The target was PqqD, the pyrroloquinoline quinone biosynthesis peptide chaperone from an unclassified Caballeronia.

Target sequence: MNIPMARARPRLRAPFRIEWDAYRRTVAIVHPLGRAELNRSAGEILSLCDGTRALDDIIDALEARFHATGLAADVSRFIDEARSRGWLD

Starting nanobody, numbered sequentially along the chain: QVQLVETGGGLVQPGGSLKLSCAASGSIPSNFLLGWYRQAPGKQRELVATMLGGRATISEDSVKGRFTISRDNAKNTVYLQMNSLKPEDTAVYYCNANSISSPDVDYWGQGTQVTVSS

Backbone model:
């Protein structure tokens, strides 16, 4: 079932959390069993994945934040990757 | 694997200008978020300026109107033009490039020192 899932509002799955490192200005995805460092873009995207935004709204927010256009393919690819890693709903 | 090397730091008097360069060892794809960060001793690393898809984004409030990020794709180089420098701009400046689509692709330079003192 692809269309209903494509319009879903991505949400970081419990118990994953996003933590920002104050000294390094880096971000990590944290689970009780471990953590992995992420790049800045991943932190920005995952912080919008709180279940309140459809994919198009996430793309619009990122384009506005970075004064960019044409992010749809890259953000969609990121979301697919994050889902395959089990981070998102 | 892309390596980033910052140059152009140094000692400058207040009110002066510097242009930092960040040379990449290869082409940086357009879907990478570029950024300049700085870190003063004992302080958090802070974002100074970003650029995505060849378009510069707004600098932090503390540097607004004084710093500008740019890039030269032919030279695989990212720049930070710093004008009207103040003592509080003293820090190590770092260049970063990271992938929008690949969450663990993240490149950092080793930093260049900028010192603003009279």
């Amino acid at each position: 079932m692809n269309i209903p899932m494509a319009r879903a509002r991505p949400r970081l799955r419990a118990p994953f959390r996003i933590e920002w490192d104050a000294y390094r200005r880096t971000v990590a995805i944290v689970h009780p069993l471990g953590r992995a460092e992420l790049n800045r873009s991943a932190g920005e995207i995952l912080s919008l994945c709180d279940g309140t935004r459809a994919l198009d709204d996430i793309i619009d927010a990122l384009e506005a934040r970075f004064h960019a256009t044409g992010l749809a393919a890259d953000v969609s690819r990121f979301i697919d990757e994050a889902r395959s890693r089990g981070w998102l709903d | 694997q892309v390596q980033l090397v910052e140059t152009g730091g140094g000692l400058v008097q207040p009110g002066g200008s510097l242009k930092l360069s960040c040379a990449a060892s290869g082409s940086i794809p357009s879907n990478f978020l570029l950024g300049w960060y700085r870190q003063a001793p004992g302080k958090q690393r802070e974002l100074v300026a970003t650029m995505l898809g060849g378009r510069a984004t707004i600098s932090e409030d503390s540097v607004k109107g004084r710093f500008t990020i740019s890039r030269d794709n032919a030279k695989n180089t990212v720049y930070l033009q710093m004008n009207s420098l103040k003592p509080e701009d003293t820090a190590v400046y770092y260049c970063n490039a990271n992938s929008i689509s690949s969450p663990d692709v993240d490149y950092w330079g080793q930093g260049t020192q900028v010192t603003v003192s009279s």

Every structure and binding outcome here was computed, and none came from a measurement.

The first candidate combined L52→M in CDR2 with S101→W in CDR3. Binder L52 had packed against target F66, A68 and L71, and binder S101 against target D74 and R77. This variant was predicted to bind far less strongly than the starting nanobody. No reliable pose emerged. Tryptophan may have been too bulky for the serine's place, but either mutation could have been responsible.

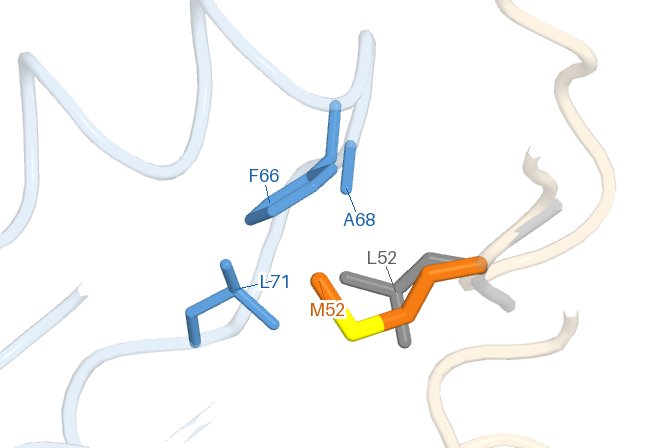
L52→M laid onto the parent's pose near target F66, A68 and L71, with the old side chain gray, the new one orange and target residues blue. Dashes in these pictures mark polar contacts in a single prediction; the text goes by what most predictions agree on, which may be fewer bonds.

I100→L and P103→I both altered CDR3. Binder I100 had touched target D74, while P103 had lain against target F78, E81 and W87 and formed a backbone-to-backbone hydrogen bond with target N39. Predicted engagement fell sharply relative to the parent sequence. The leucine additionally reached target L71, and the isoleucine target A82 and R85, but binder D104 sat close to the like-charged target E81. That repulsion, or the loss of proline's rigidity, may have outweighed the extra packing.

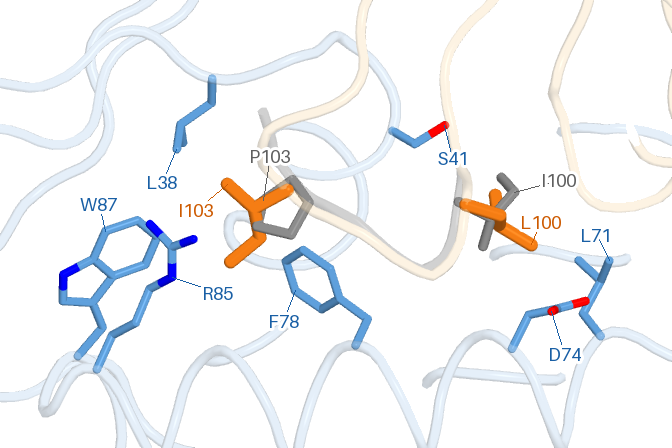
I100→L and P103→I with target L71, D74, F78, R85 and W87.

P103→G removed the proline ring from target F78 and W87, and D104→Y replaced the binder's salt-bridge partner for target R85. The binder was now predicted to bind much less readily. It had no dependable pose, plausibly because the loop had given up stiffness, aromatic packing and a charge pair all at once.

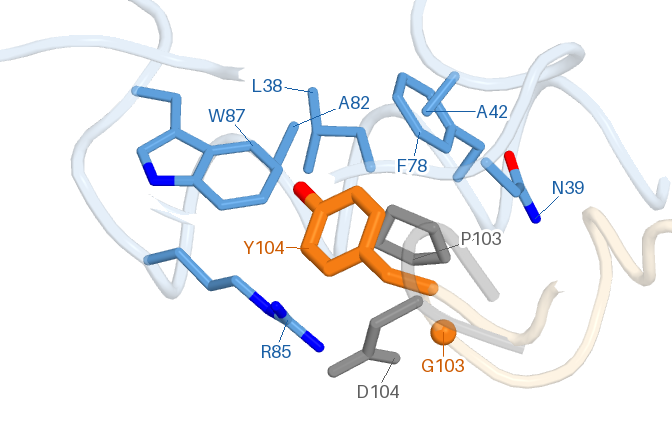
P103→G and D104→Y laid onto the parent's pose near target N39, F78, R85 and W87.

L52→S was paired with N98→T. Binder L52 had covered the nonpolar patch around target F66, and N98, in CDR3, had packed on target N39 and R40 and hydrogen-bonded to the side chain and backbone of target S41. The variant was expected to bind far more weakly, and the model could not place it with confidence. Serine offers little to a nonpolar patch, and threonine may have been too short to reach target S41.

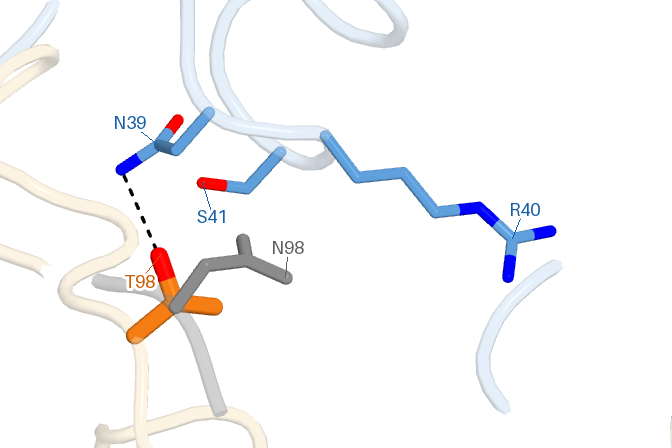
N98→T with target N39, R40 and S41.

The next candidate carried I58→M and S99→N. Binder I58, in CDR2, had made no steady target contact, and S99 had hydrogen-bonded through its backbone to target N39. Modelled engagement was greatly reduced, with no trustworthy pose. The contacts did not explain this, since neither original side chain had an evident partner on the target.

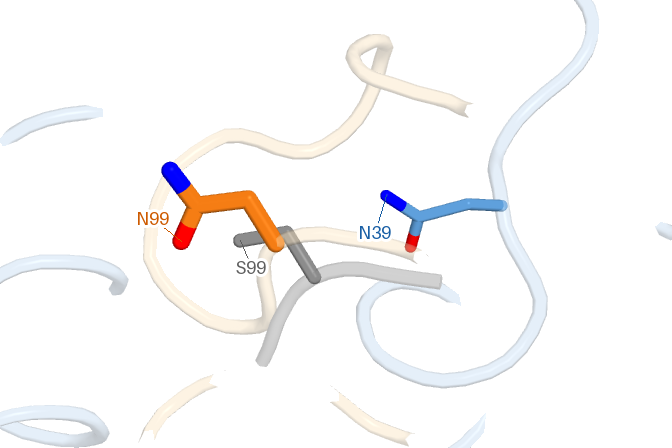
S99→N beside target N39.

S99→H changed the same backbone partner of target N39, this time alone. The binder was expected to bind about as before. Histidine kept that hydrogen bond, and nearby binder S101 traded its packing on target D74 for a hydrogen bond to that residue's backbone. A main-chain contact can survive a new side chain, which probably explained the tolerance. The mutation was not kept.

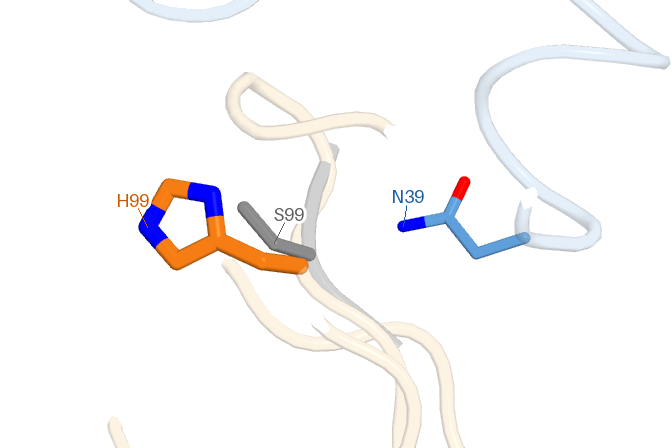
S99→H beside target N39.

S102→D replaced another CDR3 serine whose only contact was a backbone hydrogen bond to target N39. This variant was predicted to bind more strongly, and it became the parent sequence. The backbone bond remained. In the framework, binder R45 gained a hydrogen bond to the backbone of target R25, and Q39 lost one to target Y23. The aspartate made no new contact, so the reason was unclear, though its charge may have suited the region near target R85.

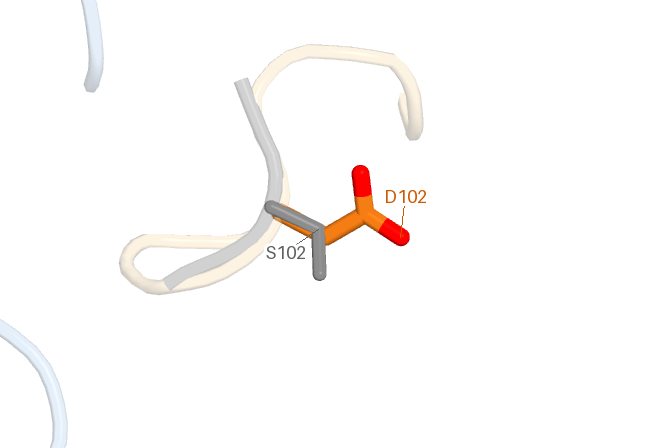
S102→D, with no target residue close enough to be drawn.

L52→A shortened the binder side chain lying on target F66, A68 and L71, and P103→W enlarged the one on target F78 and W87. Predicted engagement was far below that of the parent sequence. The alanine only grazed target F66, H67 and A68. The tryptophan spread across target A36, E37, L38, F78, R85 and W87, but binder D104 lost its salt bridge to target R85. The broader contact apparently could not make up for the thinner CDR2 packing and the missing charge pair.

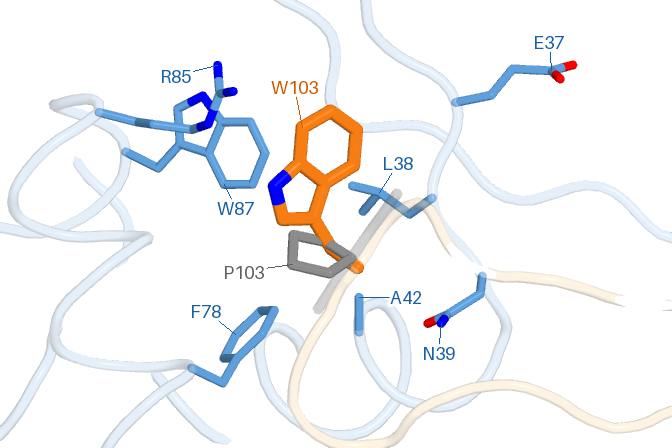
P103→W with target E37, L38, F78, R85 and W87.

L33→R in CDR1 came with T57→H in CDR2. Binder L33 had packed on target R40 and F66, and T57 had lacked a steady contact. With both mutations, the binder was predicted to bind more readily, and they were carried forward. The arginine still lay against target F66 and added a salt bridge to target E44, while the histidine packed on and hydrogen-bonded to target H67. Framework contacts around target Y23 and R25 also rearranged. Either new polar pairing could have supplied the gain.

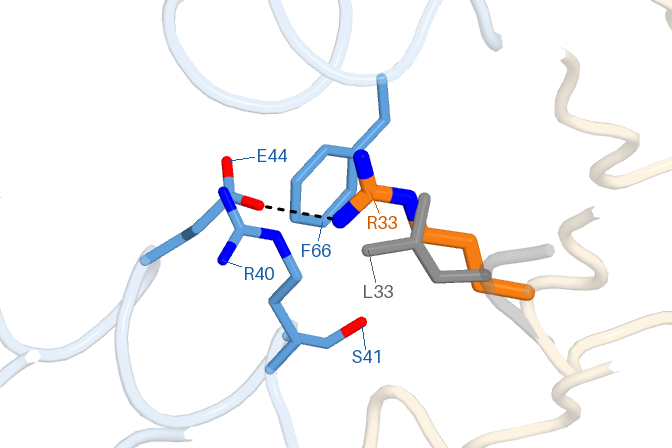
L33→R with target R40, S41, E44 and F66.

N98→L and I100→K followed. In the new parent sequence, N98 had touched target N39 and hydrogen-bonded to target S41, and I100 had packed on target F66 and D74. The variant was expected to bind much less strongly, and no convincing pose was found. A leucine side chain cannot form hydrogen bonds, and lysine may have been a poor match for target F66 despite the nearby acid.

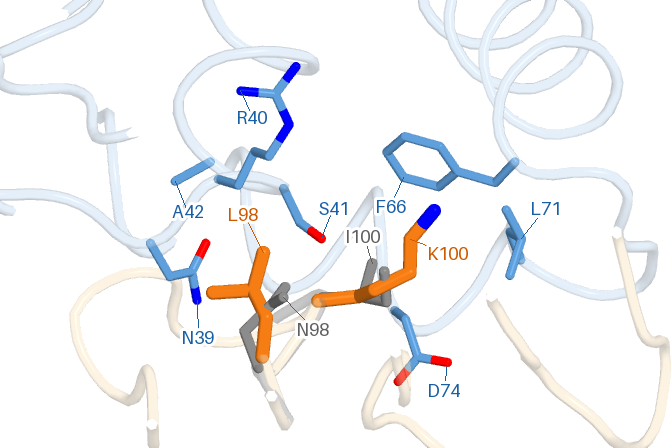
N98→L and I100→K laid onto the parent's pose near target N39, S41, F66 and D74.

R33→I removed the binder's link to target E44 at a position that also touched target F66, and I100→W enlarged the residue on target F66 and D74. Computed engagement dropped steeply. The isoleucine packed on target R40 and F66, and the tryptophan met a wide surface including target I45, L62, F66 and L71. However, binder Y37, Q39 and R45 lost contacts with target Y23 and R25. The large ring may have shifted the nanobody and pulled its framework away, though the lost salt bridge could also have mattered.

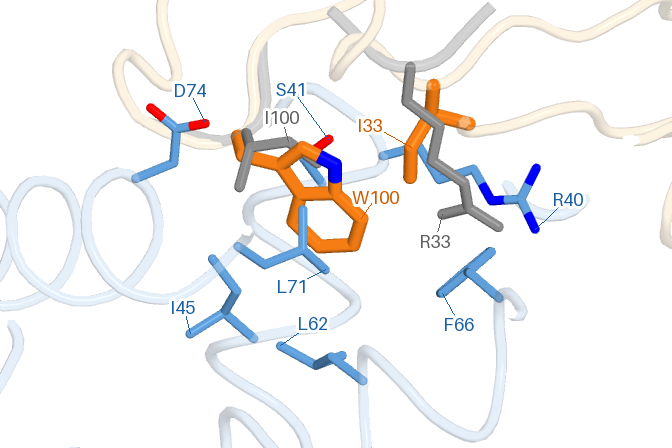
R33→I and I100→W with target R40, I45, L62, F66, L71 and D74.

R55→Y and V105→M were tried together. Binder R55, in CDR2, had only brushed target H67, A68 and T69, and V105, in CDR3, had made a backbone hydrogen bond to target N39. The binder was now expected to bind less readily. The tyrosine packed on target A68 and hydrogen-bonded to target T69, and the methionine kept the backbone bond, but binder Y37 came off target R25. Beyond that one loss, the contacts gave little explanation.

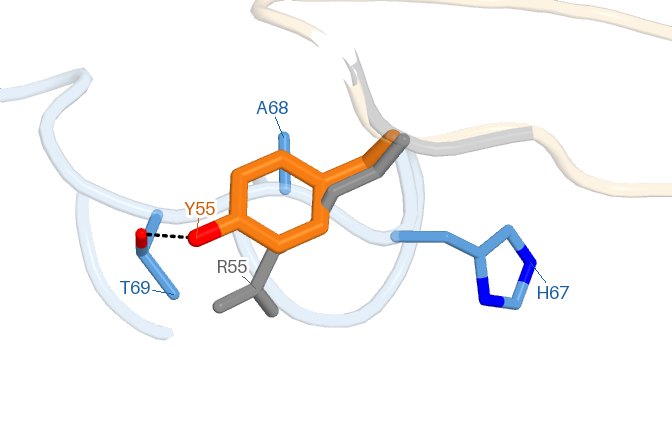
R55→Y with target H67, A68 and T69.

N98→G took away the binder side chain bonded to target S41, and S101→I replaced the serine against target D74 and R77. This variant was predicted to bind far less strongly and could not be placed reliably. Glycine may have cost a polar anchor and loosened the loop, while isoleucine put a nonpolar group beside two charged residues.

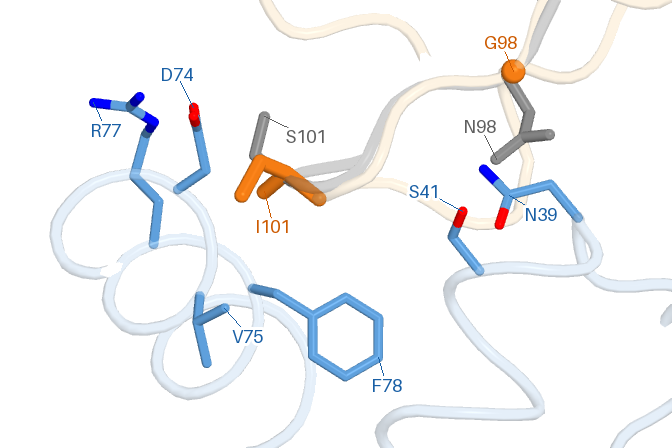
N98→G and S101→I laid onto the parent's pose near target N39, S41, D74 and R77.

L52→I altered the binder's contact with target F66, A68 and L71, and N98→E altered its contact with target N39 and S41. Predicted engagement improved, and this candidate became the parent sequence. The isoleucine kept target F66 and A68. The glutamate formed a salt bridge with target R40 and hydrogen bonds to the backbone of R40 and to both the backbone and side chain of S41. Binder D106 and W108 also engaged target R40, while binder R33 lost its bridge to target E44. Target S41 lies near the start of a helix, where exposed backbone NH groups welcome a carboxylate. The glutamate was therefore the likelier contributor, although it was not tested alone.

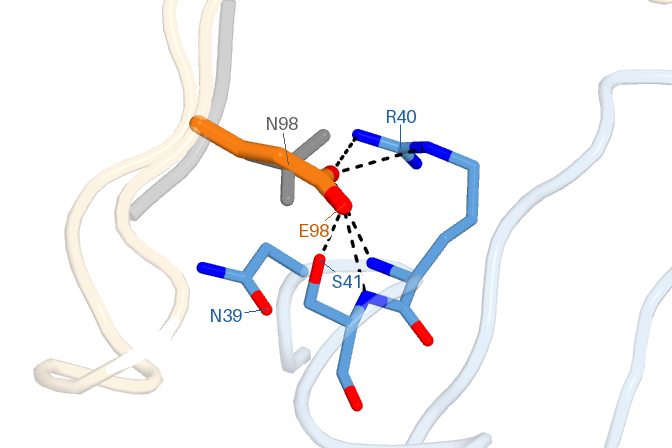
N98→E with target N39, R40 and S41.

R33→L restored the original leucine where the binder's arginine had packed on target F66, and E98→M replaced the acid bonded to target R40 and S41. The binder was predicted to bind far less readily. Neither new residue held a steady contact, and binder Y37 and D106 both lost target R40. Methionine has a similar reach to glutamate but no charge, which suggested that the polar network had been holding this region together.

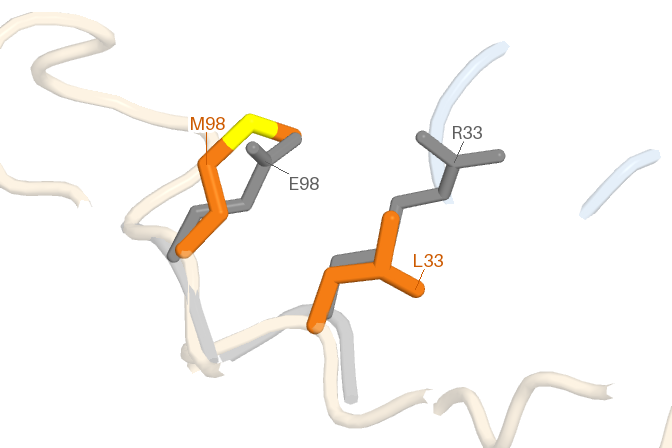
R33→L and E98→M, with the parent laid onto the variant's pose and no target residue close enough to be drawn.

S101→D and D106→E changed two CDR3 positions. Binder S101 had rested on target D74, and D106 had packed on target N39 and formed a salt bridge with target R40. The variant was expected to bind much more weakly, with no credible pose. The new aspartate may have been repelled by target D74, and the longer glutamate may have upset the pairing with target R40.

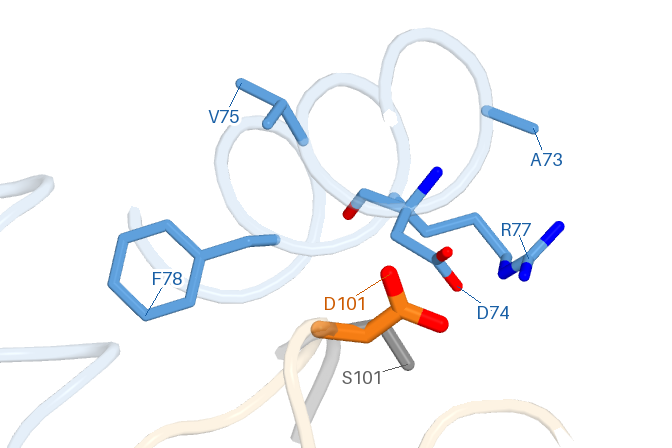
S101→D laid onto the parent's pose near target D74, R77 and F78.

The best design overall carried L33→R, L52→I, T57→H, N98→E and S102→D. It had a confidently modelled interface and was predicted to bind far better than the starting nanobody.

Final sequence: QVQLVETGGGLVQPGGSLKLSCAASGSIPSNFRLGWYRQAPGKQRELVATMIGGRAHISEDSVKGRFTISRDNAKNTVYLQMNSLKPEDTAVYYCNAESISDPDVDYWGQGTQVTVSS

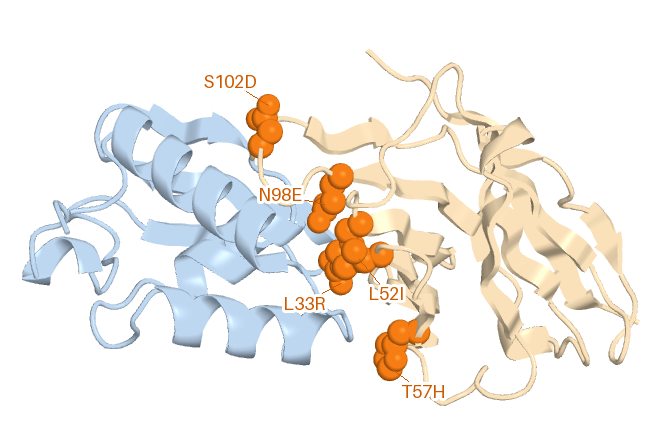
The final complex, with the target pale blue, the binder pale orange and the mutated side chains as orange spheres.

The predictions favored a binder whose CDR3 backbone hydrogen-bonded to target N39 through positions 99, 102, 103 and 105, with acidic side chains meeting the target's arginines. Binder E98 and D106 paired with target R40, and in the final model both D102 and D104 paired with target R85. Position 98 appeared to need a polar group able to reach target S41.

The favored nonpolar contacts were modest in size: binder P103 on target F78 and W87, I100 on target L71 and D74, and leucine or isoleucine at 52 on target F66 and A68. Binder R33 lay on target F66, H57 bonded to target H67, and N31 and a small S101 met target D74. Framework Y37, Q39, Q44 and R45 held the target's A22–R25 stretch.

The predictions disfavored replacing binder P103, I100 or S101, shrinking position 52, and putting a short or nonpolar residue at 98. Those mutations all came in pairs, so their individual costs remained uncertain. Larger side chains at 100 and 103 touched more of the target, but the variants carrying them lost framework contacts or charge complementarity and were predicted to bind worse.